The target was pyridoxamine 5'-phosphate oxidase from an Acidimicrobiia bacterium.

Target sequence: MATIDDVRTLLSSETGLVTASVIGSDARPVLTVVNAGVIEHPLTGDPCVGFVAVGGSRKLDHLRRDPHLSILVRRGWRWVAAEGPVDLIGPDDASSAMGQHEILGLIRSIYSAAGGQHDNWEEFDRVMAEERRCAVLLAPRRIYTNPNRPV

Starting binder sequence: NKYSEEGLEEFLDAVIELVREKGMTLEEARKKLKEYAKKAGLKLEEVMDKMREVQVKKVQEEKAKQ

All structures and binding outcomes described here were computed rather than measured.

The first round replaced two binder residues, R20T and T25Q. Binding was predicted to decrease relative to the parent sequence (the best design so far), which was retained. In the first helix, R20 had grazed the target from D93 to S96, whereas threonine rested against A94 alone. Loop residue 25 lay against target E102 as either threonine or glutamine. These modest changes did not clearly explain the decline.

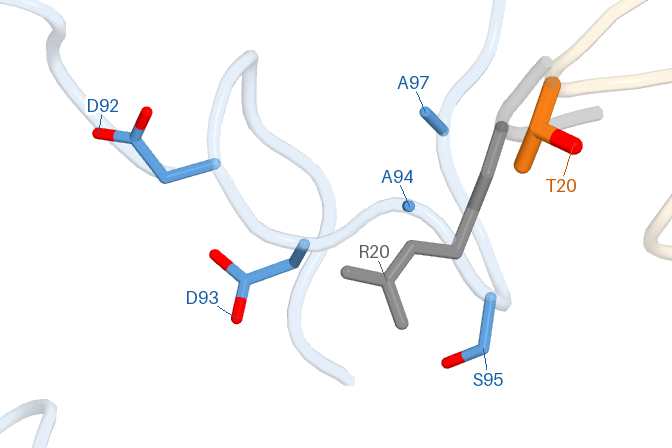
R20T near target D93, A94 and S95, with the old side chain in gray, the new one in orange and the target's residues in blue. Throughout, dashed lines are the polar contacts of just the one model drawn; the discussion ignores those that don't recur across predictions.

The next round set E21R with R30S against the parent sequence, and the variant was predicted to bind more tightly. In the second helix, R30 had formed a salt bridge with target E40 and leaned on target L43. Serine gave up the bridge but kept the L43 contact and hydrogen-bonded to its backbone, while binder L26 gained a contact with target P42. A short polar side chain may have let the helix settle closer to this loop. In the first helix, position 21 lost its faint contact with target S95. Both replacements were carried forward.

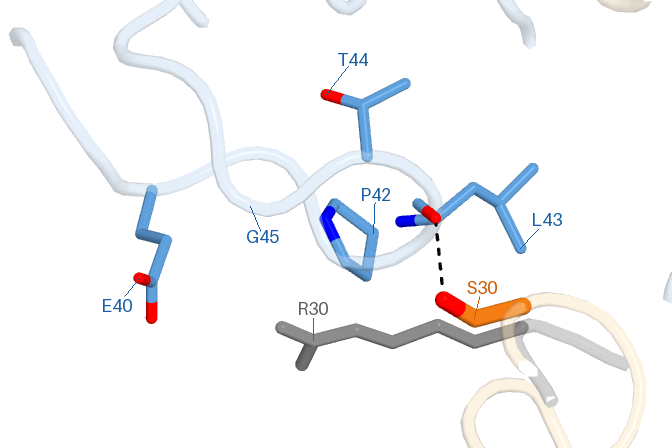
R30S beside target E40, P42, L43 and T44.

The R20E and R52N variant showed greatly reduced binding in the prediction, with no reliable pose. R20 had rested on target A94. In the third helix, R52 had lain against target P85 and paired with target D87, despite the like charge of target R141 nearby. Asparagine lacks the reach and charge for that pairing, although the charge reversal at position 20 may also have contributed.

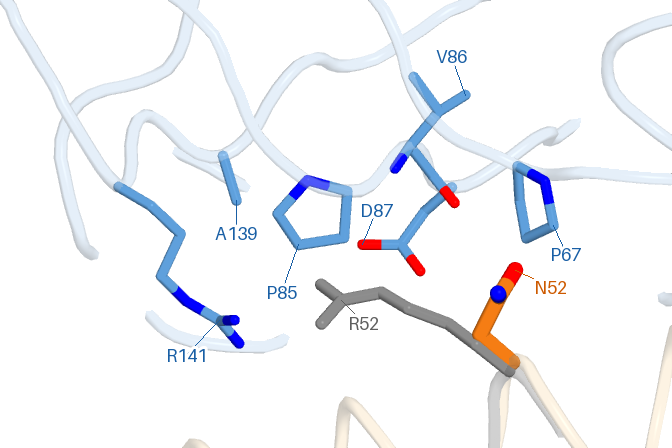
R52N overlaid on the parent pose, near target P85, D87 and R141.

Combining I16L, A29R and R52H brought a large predicted setback, and the complex could not be modelled with confidence. Binder I16 had contacted target A94, and A29, in the second helix, had only brushed target L43. Histidine, being short and mostly neutral, would be a poor substitute in the salt bridge from R52 to target D87, but its effect was not isolated.

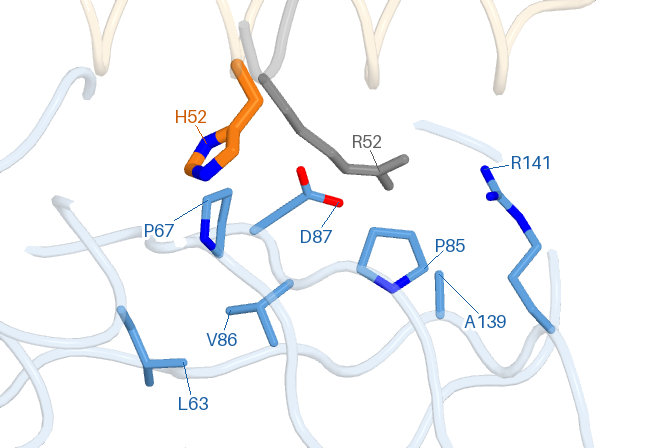
R52H overlaid on the parent pose, near target P85, D87 and R141.

With R21L and G23S, binding was expected to fall far below that of the parent sequence, and no dependable pose emerged. R21 had made no lasting contact and G23 had only skimmed target A97, so the contacts offered little explanation. Glycine permits unusual backbone angles, which the loop after the binder's first helix may have needed.

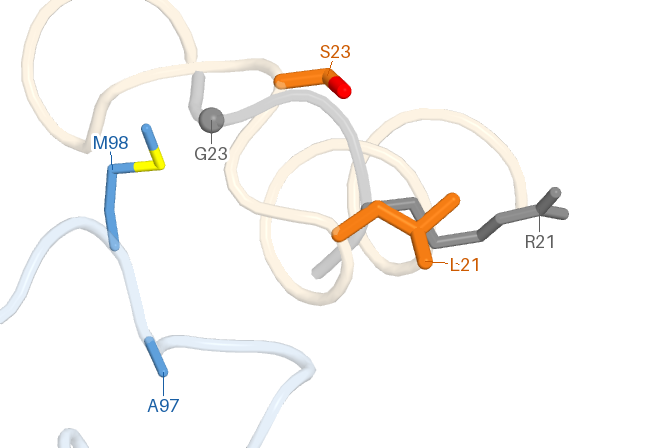
G23S and R21L near target A97 and M98.

Compared with the parent sequence, the S30L and D49Y variant was predicted to bind much more weakly, without a convincing placement. Leucine could not supply the side-chain hydrogen bond from S30 to the backbone of target L43. Tyrosine removed the negative charge by which D49, in the third helix, had paired with target R141. Either loss could have been responsible.

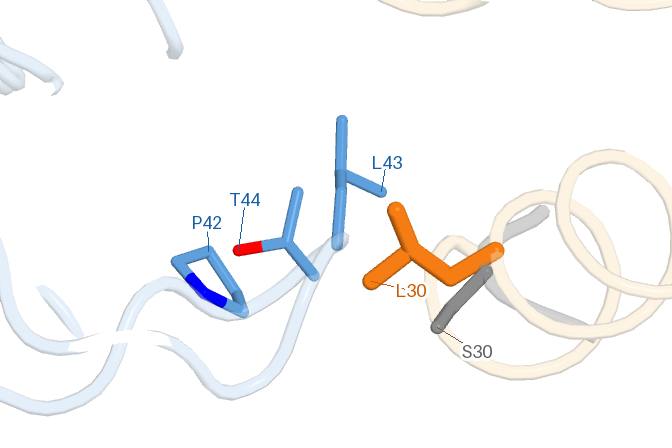
S30L overlaid on the parent pose, beside target P42, L43 and T44.

The variant carrying L26V, E45D and Q55N showed sharply reduced predicted binding and no trustworthy pose. L26, in the second helix, had nestled among target P42, L43, M98 and E102, and its backbone had hydrogen-bonded to E102. Valine may have been too short to span this largely nonpolar patch. The two third-helix residues seemed less likely causes, since E45 had only grazed target R141 and Q55 target A94.

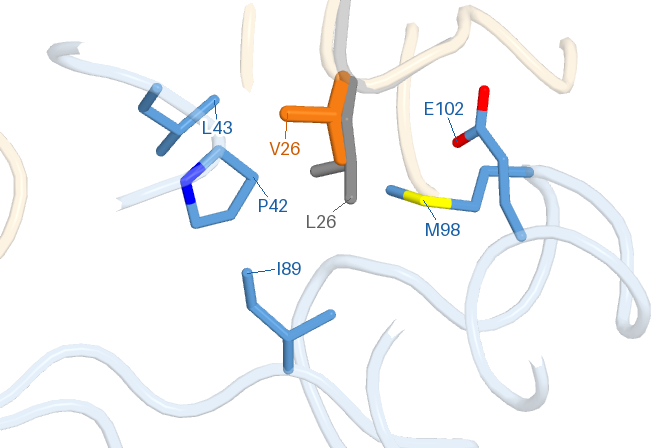
L26V overlaid on the parent pose, among target P42, L43, I89, M98 and E102.

A29D with V59Q amounted to a major setback in the model, leaving the binder's position uncertain. A29 had sat at the edge of target L43, and V59, in the third helix, had rested on target R64. A carboxylate beside a leucine could be costly to shield from water, although the replacement at position 59 could not be excluded as the cause.

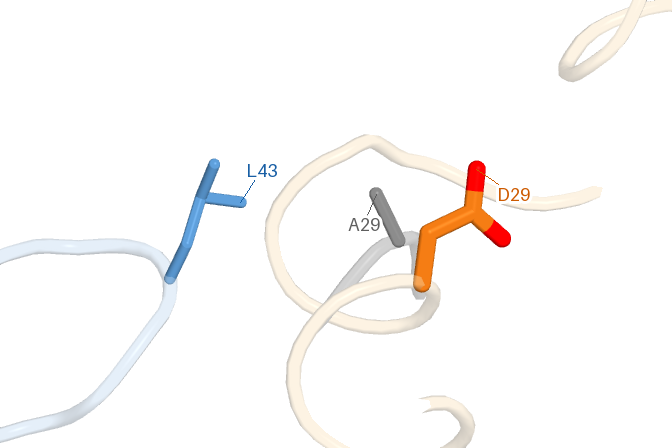
A29D overlaid on the parent pose, beside target L43.

Once K32M and M51L were introduced, binding was expected to increase, and the variant became the parent sequence. Position 32, in the second helix, made no persistent target contact before or after, and position 51, in the third, lost its light touch on target L43. Binder R20 and T25 also stopped packing against target A94 and E102, respectively. The contacts did not explain the gain, which might have come from better packing within the binder.

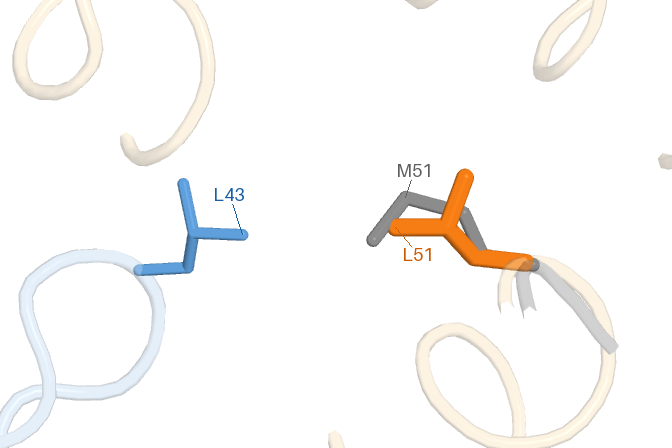
M51L near target L43.

Against this new parent sequence, the A14E, R21E and V59A variant was predicted to bind more tightly, and all three replacements were kept. Position 14, in the first helix, stayed clear of the target. The restored E21 just reached target A97, while alanine at position 59 retained only a trace of the contact with target R64. No substantial contact was gained, so the cause remained unclear, but close packing on R64 appeared dispensable.

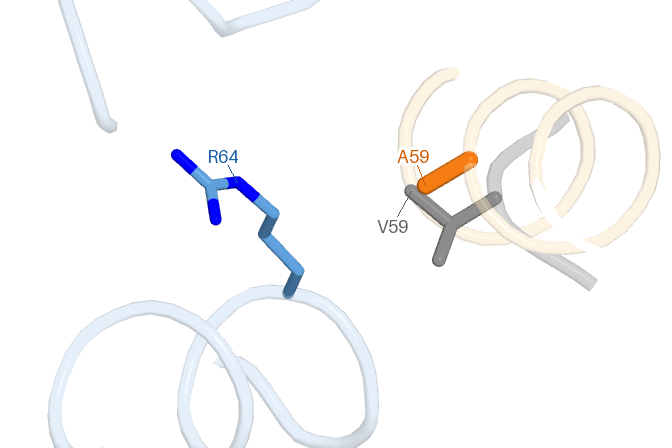
V59A beside target R64.

The R52V and Q55R variant showed much poorer modelled binding and adopted a different pose. Valine kept none of the contacts R52 had made with target P85 and D87. Position 55, previously without a stable contact, now formed a salt bridge with target E40, hydrogen-bonded to the backbone of target H41 and P42, and lay against target P42, T44 and G45. These new contacts evidently did not compensate for leaving the original arrangement.

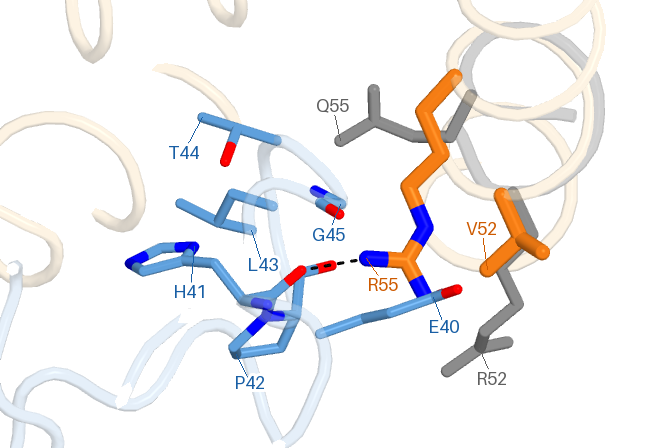
Q55R and R52V with target E40, H41, P42 and T44, the earlier binder overlaid on the variant's pose.

For S30F with R52F, the prediction was a severe setback, with no credible pose. Phenylalanine could reproduce neither the hydrogen bond from S30 to the backbone of target L43 nor the salt bridge from R52 to target D87. Added hydrophobic surface was apparently no substitute for these polar interactions.

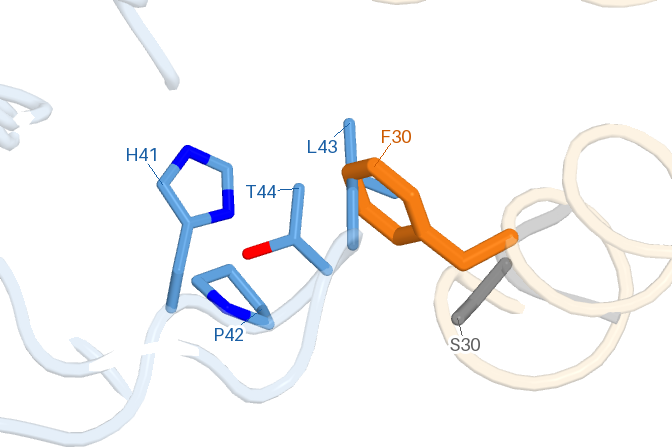
S30F overlaid on the parent pose, beside target P42, L43 and T44.

With K34Y and L51K, binding was expected to drop steeply, and the binder could not be placed reliably. K34, in the second helix, had lain against target T44, and L51 had brushed target L43. A rigid ring may have fitted poorly where the flexible lysine had been, or a charge at position 51 may have disturbed nonpolar packing.

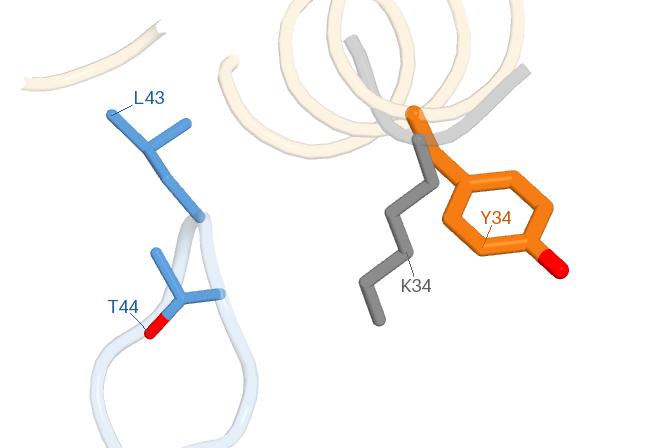
K34Y beside target L43 and T44.

Relative to the parent sequence, the I16L, R20Y and D49K variant was predicted to bind far more weakly and lacked a well-defined pose. By this stage I16 had no regular target contact, and R20 only skimmed target A94 and A97. Lysine at position 49 would set a positive charge against target R141 in place of a salt bridge, making it a plausible, though unproven, cause.

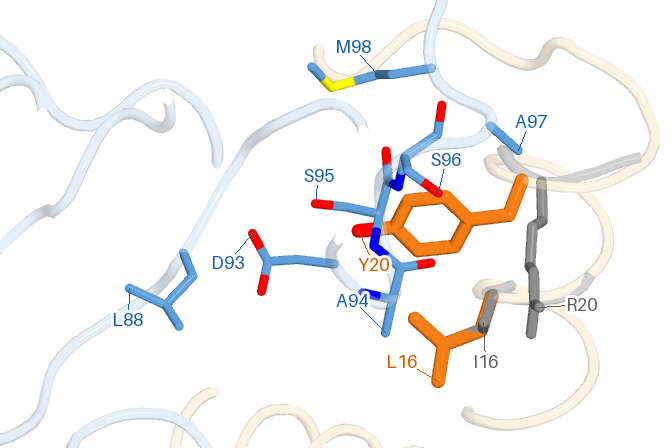
R20Y and I16L overlaid on the parent pose, near target A94, S95 and A97.

The L33Y and A59G variant showed a large reduction in predicted binding. In the second helix, tyrosine still rested on target L43, as leucine had, while glycine lost the faint contact with target R64. So small a change in contacts did not account for the result. The larger, more polar ring may have strained the packing, or glycine may have destabilized the third helix.

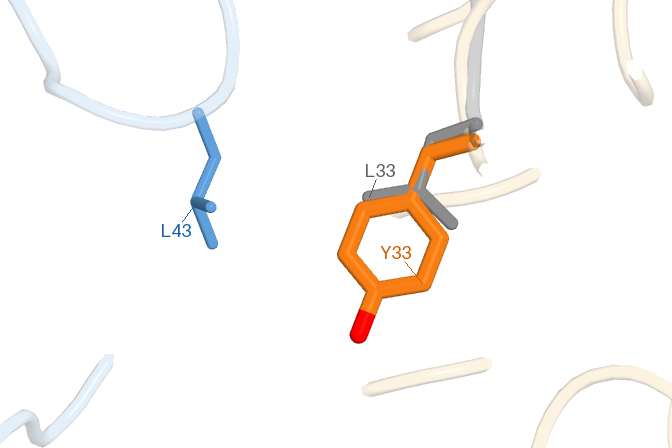
L33Y beside target L43.

E27K with A59M was an approximately neutral change in the prediction, and the parent sequence was retained. E27, in the second helix, had grazed target E102, and K27 hydrogen-bonded to it through the binder's backbone, without a salt bridge. Methionine restored packing on target R64. Together, these added contacts brought no evident advantage.

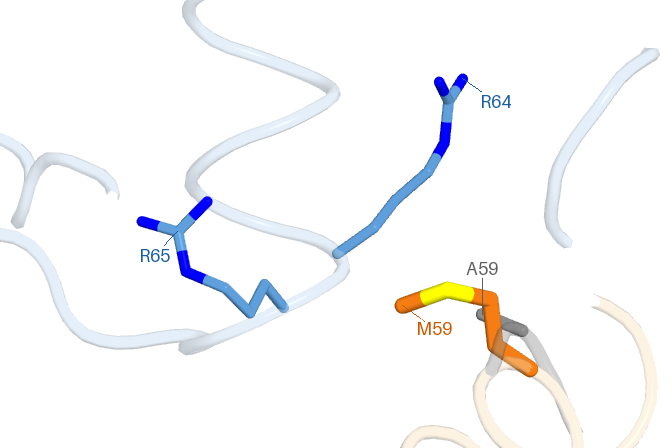
A59M beside target R64 and R65.

Once L26W, R52V and V56Q were combined, binding was expected to decrease greatly, and no secure pose was found. L26 had by then contacted target I89 as well as P42, L43, M98 and E102, a site that tryptophan may have overfilled. Valine again removed the charge facing target D87, and glutamine placed a polar group where V56, in the third helix, had packed against target P67.

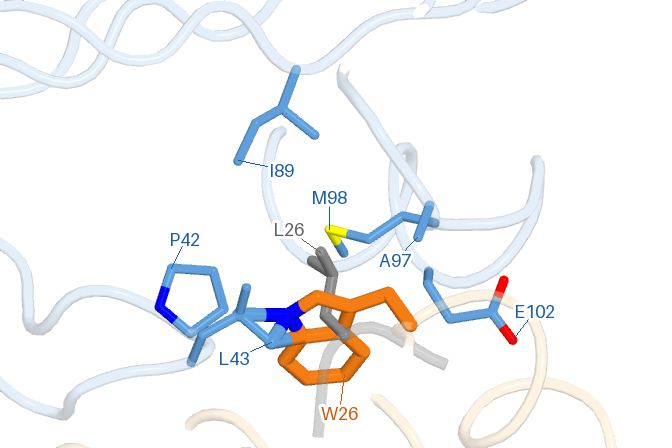
L26W among target P42, L43, I89, M98 and E102.

Set against the parent sequence, the D49V and R52A variant was predicted to bind much more weakly, with its placement unresolved. The replacements removed the side chains that had formed salt bridges with target R141 and D87, along with the packing of R52 on target P85. Since nothing else changed, the result supported the importance of this pair, without separating its members.

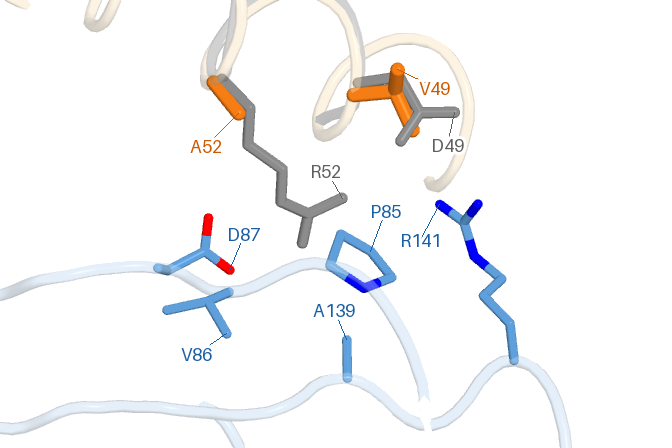
R52A and D49V overlaid on the parent pose, near target P85, D87 and R141.

The best design overall was therefore the one formed in the tenth round. It differed from the start by A14E, R30S, K32M, M51L and V59A, with position 21 having returned to glutamate. Its predicted binding was far better than that of the starting binder, and its interface was modelled with confidence.

Final binder sequence: NKYSEEGLEEFLDEVIELVREKGMTLEEASKMLKEYAKKAGLKLEEVMDKLREVQVKKAQEEKAKQ

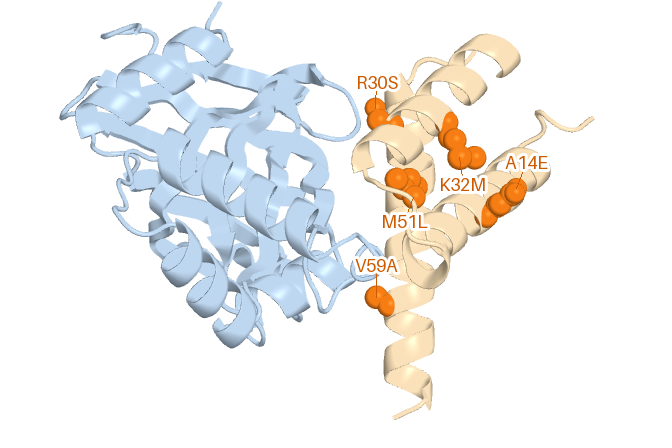
The final complex, with the target in pale blue, the binder in pale orange and the side chains that differ from the start as orange spheres.

Taken together, the predictions favored a binder that covered the target loop from P42 to T44 with mostly aliphatic side chains. Binder L33 and M48 rested on target L43, and binder K34, L44 and M48 on target T44. A leucine at position 26 linked this loop to target I89, M98 and E102, and a small hydrogen-bonding residue at position 30 met the backbone of target L43. On the neighboring target strands, the predictions favored complementary charges, with aspartate at position 49 facing R141 and arginine at position 52 facing D87. Small nonpolar side chains completed the interface, binder V19 on target M98 and V56 on target P67, while extra packing on target R64 offered no clear benefit.

The predictions disfavored every variant that replaced D49 or R52, made position 26 smaller or larger, or put a hydrophobic residue at position 30. Variants with charges at positions 29 or 51, aromatic rings at 33 or 34, or serine in place of G23 also fared poorly. Because replacements were always made in combination, these preferences remained inferences about the individual positions.